The target is a galectin, with this sequence: VSFEISNMEMKLGETLKLKGQIQDNRFAINLGRGPDELSLHFNPRFNESVIVCNSKEAGCWGQEHRDDHMCFSQGADVKFTVTFQSEEFKVTLPDGYQLTFPNRLDHSHLSYLSVRGLHISAFKLK

The starting design is a 66-residue minibinder: GPLTVIFRGTDKKAIRKTFFMGLKGLRRGIKDEEELKEAKKEFLEILDAAEEGEPVEITIKFYNHQ

Predicted complex (target, then binder):
């Protein structure tokens, strides 16, 4: 199941809390202003044992950031958070590890969320 | 523009679960209880009419949000 929200409101300092069950060989959380303007693409890949983060601007992917700290198990339930800050995103993983990714597009307001490969069981924006 | 939520899939149970979870997560931004009530009704009518295993795409819009 894919899940996509447009014209929502996420401001600097706010945190997105997610809980769900991993369905596929990878899952992705996208935050930005639309499908072609992603401030954060958060993409754990189990077949590669890596978490890939990227940005997308005007439909073009930026340089991949790769983190080998894979604490997700395929088919498992997961809970994690994404905090939106002026200089970076902070993703807090289930084991407490924090992954950071720069706010390359320098937006102070996000309006778009999409989720792929993850059956969401809880979603909260605070 | 309206707050727009799109659900896509082939598993009717999963789509239904995702919709009600999504509404809980978005309740802060949905101010109009009548619009919420109508959105739930519309969603269920579309989902109930869809055949299990077939691709389904359901779009719900909220015009009174913030």

All structures and effects on binding here are computed rather than measured, and reflect how a structure prediction model rates each interface.

The first candidate, p.Ala14Phe in the binder's first helix, leaves computed binding about the same. Both alanine and phenylalanine rest against target His119, so the larger ring finds no new partner. Nearby, binder Thr18 loses its contact with target Val1.

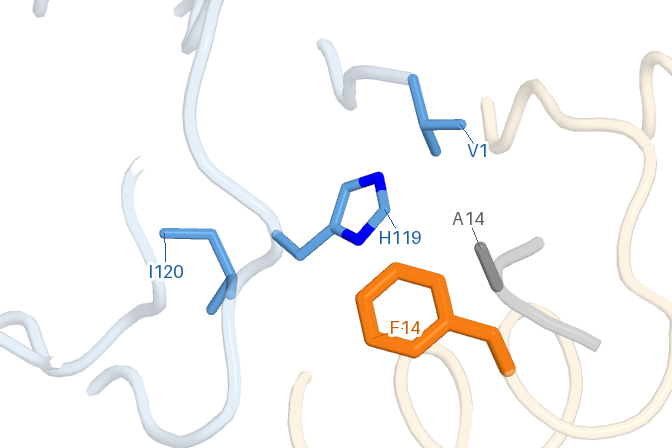
Mutation p.Ala14Phe, with the old side chain in gray, the new one in orange, and target Val1, His119 and Ile120 in blue. Throughout, dashed lines are the polar contacts of just the one model drawn; only those that persist from model to model count as bonds in the text.

With p.Met21Ile, further along that helix, the predicted effect is strongly negative. Methionine lies against target Ser121 and Ala122, but the isoleucine variant cannot be placed reliably on the target. Isoleucine is stiffer and branches close to the backbone, which may be awkward in this version of the interface.

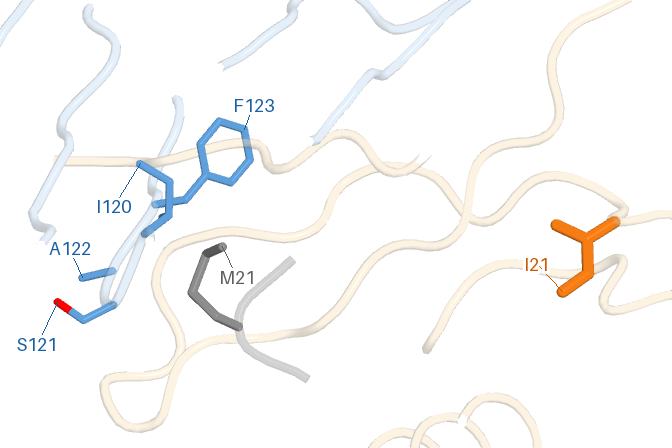
Mutation p.Met21Ile, overlaid on the earlier design's pose, with target Ile120, Ser121, Ala122 and Phe123.

At the same position, p.Met21Asp comes out about level by the score. Aspartate keeps the contact with target Ser121 and gives up Ala122. If a short, charged residue can stand in, methionine's hydrophobic reach probably contributes little here.

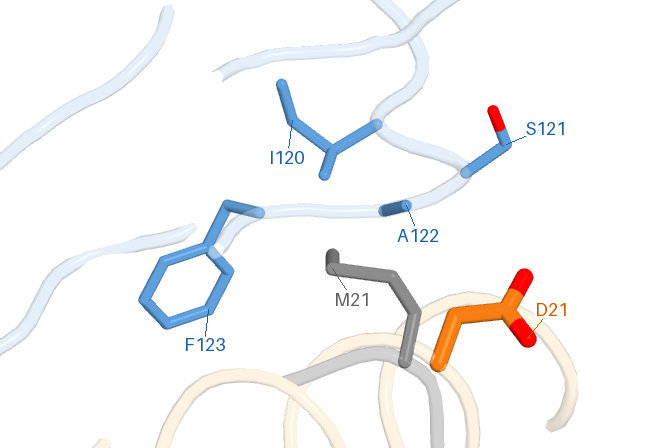
Mutation p.Met21Asp beside target Ile120, Ser121, Ala122 and Phe123.

In the binder's first strand, p.Ile6Lys has a neutral predicted effect. This position pairs with target Glu4 through backbone hydrogen bonding, which lysine supplies just as isoleucine does.

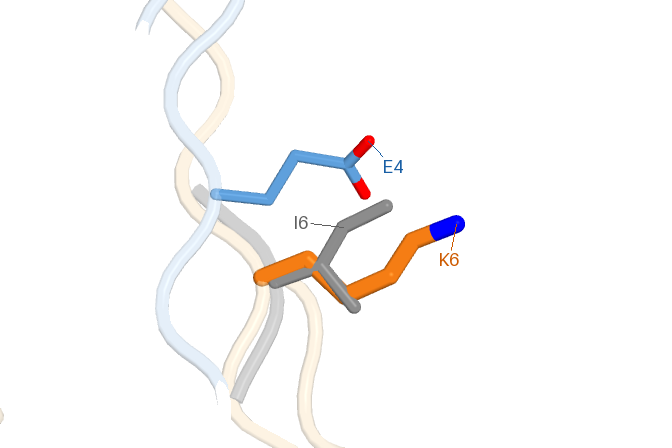
Mutation p.Ile6Lys opposite target Glu4.

Combining p.Pro2Gln, p.Val5Lys, p.Arg8Ser and p.Met21Val makes the modelled interaction much weaker, and no dependable complex emerges. Lysine puts a charge where valine meets the hydrophobic target residues Phe3 and Ile5, while serine cannot reproduce arginine's salt bridge to target Glu4. Either could hurt, but their effects cannot be separated from those of the other mutations.

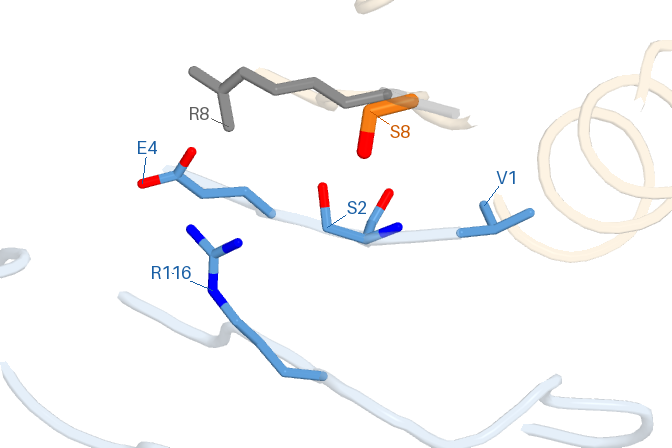
Mutation p.Arg8Ser, superimposed on the earlier design's pose, with target Val1, Ser2, Glu4 and Arg116.

The helix mutation p.Gly22Leu is expected to enhance affinity greatly. Glycine only grazes target Phe3 and Phe123, whereas leucine nestles against both rings and Ile120. It probably fills a hydrophobic hollow, and may also steady the helix, outweighing the lost contact between binder Val5 and target Phe3. This candidate replaces the start as the best design so far.

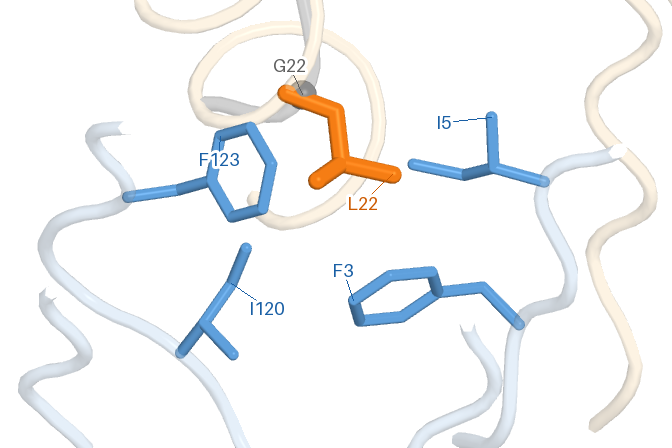
Mutation p.Gly22Leu among target Phe3, Ile5, Ile120 and Phe123.

On that new background, p.Ile6Arg hardly moves computed binding. Arginine keeps the backbone pairing with target Glu4 and adds a salt bridge to it, but binder Arg8 loses its own bridge to the same glutamate. The arginines appear simply to trade roles.

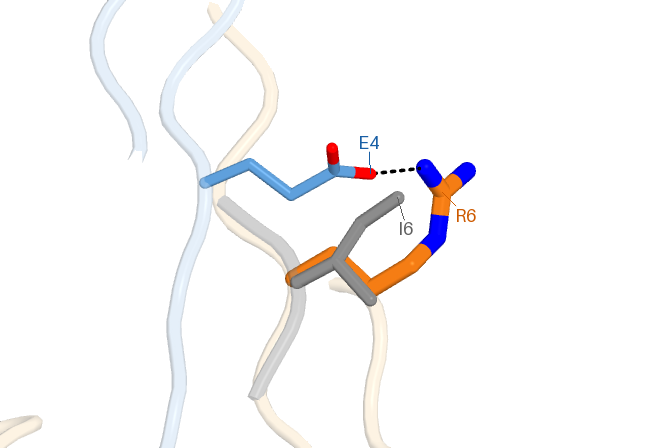
Mutation p.Ile6Arg next to target Glu4.

A candidate carrying p.Gly1Gln, p.Leu3Thr, p.Thr4Trp and p.Phe7Arg is far inferior by the score, and its position on the target is uncertain. In the best design so far, binder strand residues Leu3 and Phe7 cover target Met8 and Phe3, respectively. Polar or charged replacements plausibly suit those oily partners poorly, although no single mutation can be blamed.

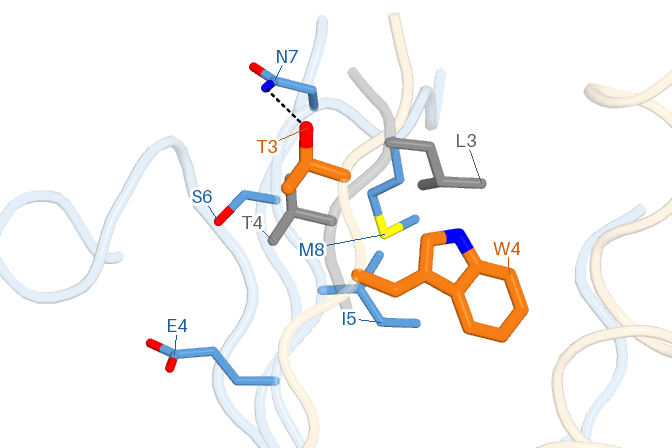
Mutations p.Leu3Thr and p.Thr4Trp along target residues Glu4 to Met8.

Computed binding also drops sharply with p.Ile6Met, p.Asp11Thr, p.Ala14Thr and p.Leu26Asp. Binder Leu26 sits against target Ile5 and Phe123, while aspartate merely brushes target Phe123 and Leu125. Earlier in the helix, position 14 loosens from target His119, and binder Ile15 and Thr18 leave target Val1. A new backbone hydrogen bond between binder Gly25 and target Leu125 does not compensate. A charge facing a hydrophobic patch makes Asp26 a reasonable suspect, though it is not tested alone.

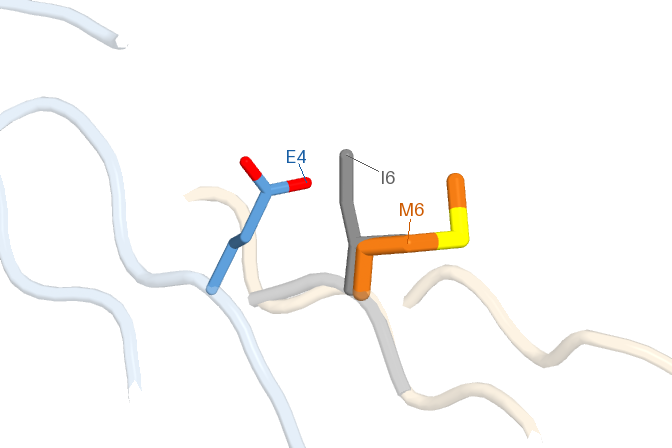
Mutation p.Ile6Met with target Glu4.

Together, p.Pro2Gln, p.Ile6Lys, p.Thr18Val and p.Gly25Leu are expected to reduce affinity substantially. The new binder Leu25 reaches target Met8, Phe123 and Leu125, but its neighbor Leu26 loses target Ile5 and Phe123, suggesting that bulk at position 25 displaces useful packing. Binder Val18 also lacks threonine's contact with target Ile120. A salt bridge forms between binder Arg28 and target Glu14, while the one between binder Arg8 and target Glu4 disappears.

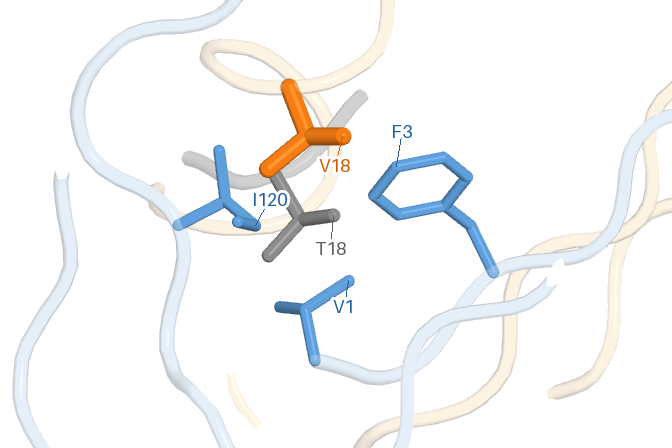
Mutation p.Thr18Val near target Val1, Phe3 and Ile120.

The set p.Pro2Leu, p.Leu3Lys, p.Val5His and p.Leu26Gln has a large negative predicted effect, with no trustworthy binding arrangement. Binder Leu3, Val5 and Leu26 normally cover a patch formed by target Met8, Ile5 and Phe123. Making them all polar probably removes much of the benefit of burying that surface.

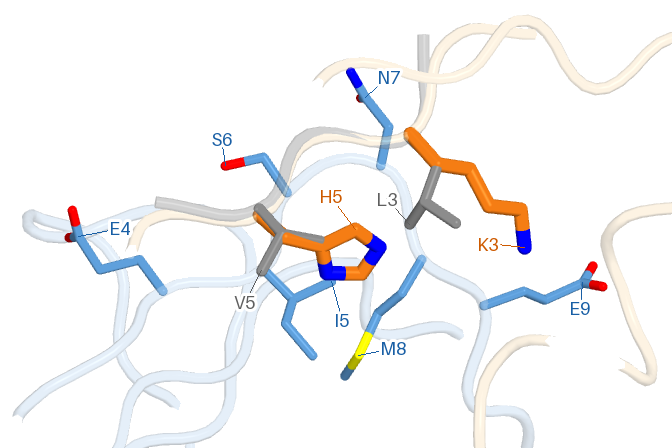
Mutations p.Leu3Lys and p.Val5His, overlaid on the earlier design's pose, with target residues Glu4 to Glu9.

With p.Leu3Phe alone, the modelled interaction gets weaker. The ring retains leucine's contact with target Met8 and also reaches target Ile5, so the contacts do not explain the decline.

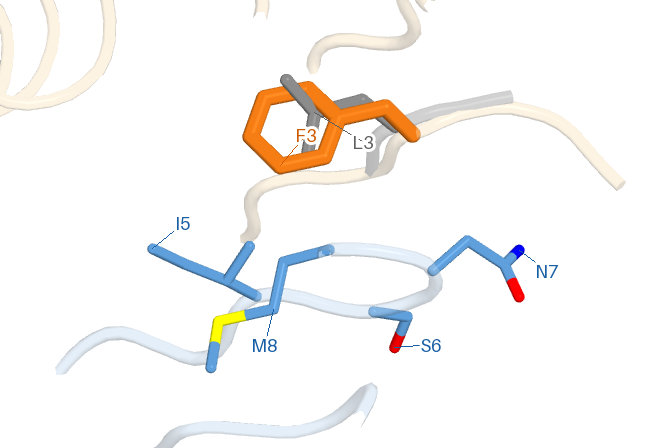
Mutation p.Leu3Phe beside target Ile5, Ser6, Asn7 and Met8.

Back in the helix, p.Ile15Met leaves predicted affinity essentially unchanged. Either side chain offers target Val1 a hydrophobic surface, and the exact shape seems unimportant.

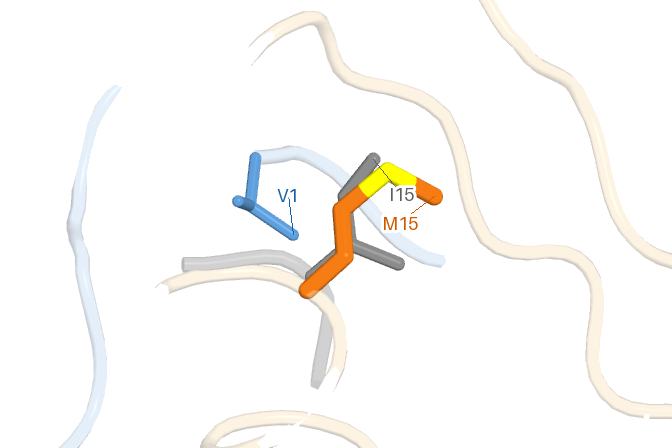
Mutation p.Ile15Met next to target Val1.

The candidate with p.Arg8Ser, p.Gly9Met, p.Leu22Ile and p.Gly25Asp is markedly inferior by the score. Serine preserves backbone pairing with target Ser2 but forfeits the salt bridge to Glu4, and isoleucine at position 22 touches target Ile5 in place of Ile120. Binder Met9 picks up target Val1 as binder Ile15 and Thr18 lose it. Binder Asp25 meets target Phe123 and Lys124 and hydrogen bonds to the backbone of Leu125. These gains may come at the cost of a well-seated helix.

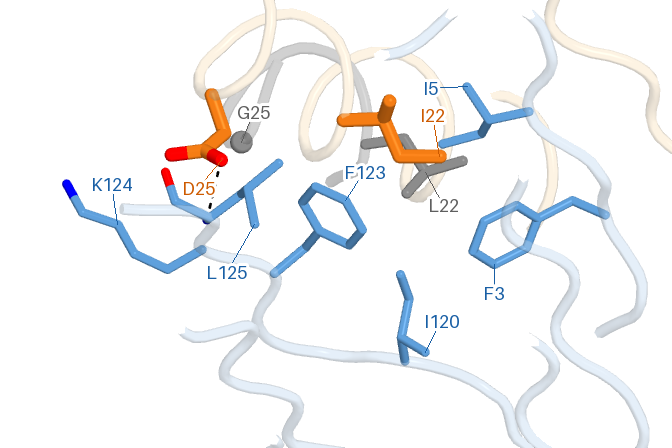
Mutations p.Leu22Ile and p.Gly25Asp with target Phe3, Ile5, Ile120, Phe123, Lys124 and Leu125.

Next, p.Met21Ile returns, now alongside binder Leu22, and computed binding goes up. Methionine here contacts target Ile120, Ser121 and Ala122; isoleucine keeps them all and adds Phe123. The same mutation fares badly beside Gly22, so Leu22 may hold the helix where a branched neighbor can fit. The best design so far now carries both Ile21 and Leu22.

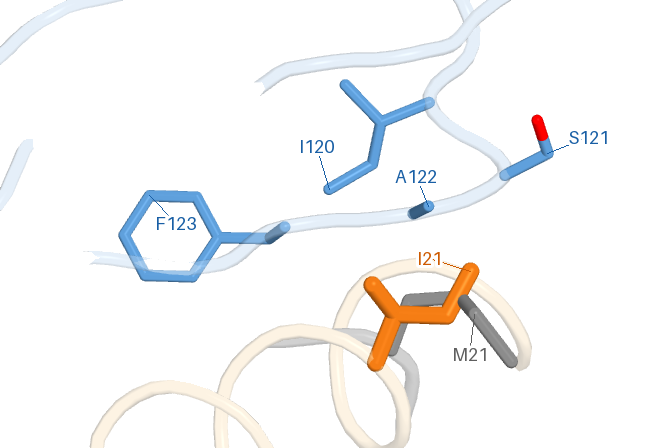
Mutation p.Met21Ile facing target Ile120, Ser121, Ala122 and Phe123.

For p.Leu22Phe, the predicted effect is negative. Leucine at this stage touches target Phe3, Ile5, Ile120 and Phe123, of which phenylalanine retains only Ile5. Binder Leu26 also loses target Ile5, although binder Gly25 gains a backbone hydrogen bond to target Leu125. The rigid ring is probably the wrong shape for the hollow.

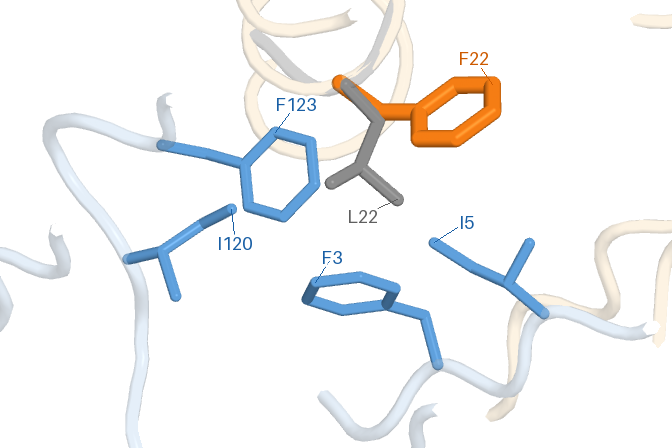
Mutation p.Leu22Phe among target Phe3, Ile5, Ile120 and Phe123.

At the binder's amino terminus, p.Gly1Glu makes no appreciable difference to the modelled interaction. Both residues only skim target Asn7. Binder Arg28 is no longer close to the similarly charged target Lys126, but this brings no evident benefit.

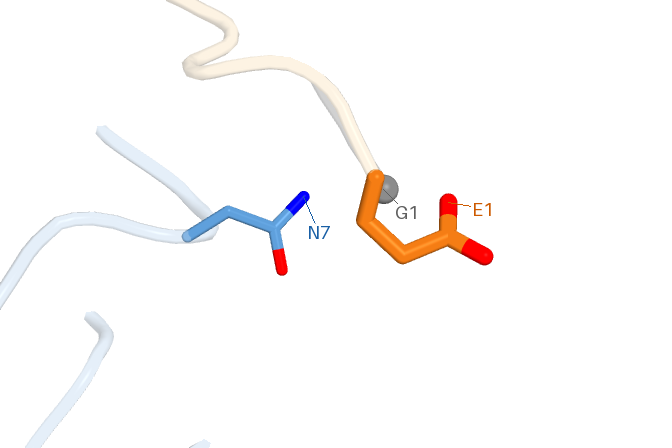
Mutation p.Gly1Glu near target Asn7.

The combination of p.Gly1Asn, p.Val5Ile, p.Phe7Leu and p.Gly29Leu is superior by the score and is kept. In the helix, Leu29 settles against target Met8, where glycine has no lasting contact. Binder Asn1 stays peripheral, and the new strand residues Ile5 and Leu7 touch the target only lightly, giving up packing against target Ile5 and Phe3. Binder Leu3, Ala14 and Leu22 lose target Met8, His119 and Ile5, respectively. Extra hydrophobic coverage from Leu29 could explain the gain, but the credit belongs to the group.

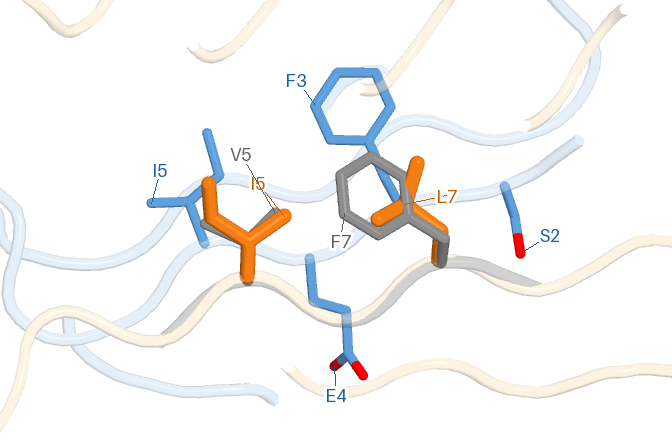
Mutations p.Phe7Leu and p.Val5Ile opposite target Ser2, Phe3, Glu4 and Ile5.

That candidate is the best overall, with a confidently modelled interface and far better computed binding than the start. It carries p.Gly1Asn, p.Val5Ile, p.Phe7Leu, p.Met21Ile, p.Gly22Leu and p.Gly29Leu.

Its sequence is: NPLTIILRGTDKKAIRKTFFILLKGLRRLIKDEEELKEAKKEFLEILDAAEEGEPVEITIKFYNHQ

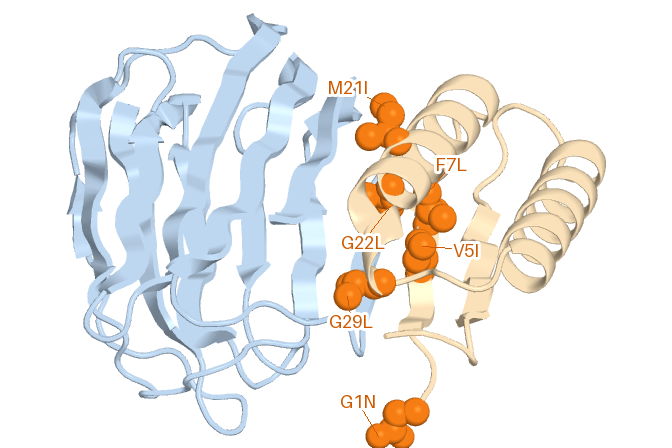
The whole final complex, with the target in pale blue, the binder in pale orange, and side chains that differ from the start as orange spheres.

For this galectin, the predictions favor a binder that pairs a strand with the target's backbone and lays a hydrophobic helix alongside. Binder Thr4, Ile6 and Arg8 pair with target Ser6, Glu4 and Ser2, and position 6 tolerates lysine or arginine. Salt bridges link binder Arg8 to target Glu4 and binder Arg28 to target Glu14, though neither is removed on its own to test its worth.

The clearest preference is for leucine at binder position 22, against target Phe3, Ile120 and Phe123, followed by isoleucine at 21 once that leucine is present. Around them, the best model uses leucines at 3, 26 and 29 to cover target Ile5, Phe123 and Met8, with binder Ile15 and Thr18 over target Val1. The predictions argue against phenylalanine at binder positions 3 and 22. More tentatively, since the evidence comes from combined mutations, they favor keeping position 25 small and avoiding polar or charged side chains at 3, 5, 7 and 26.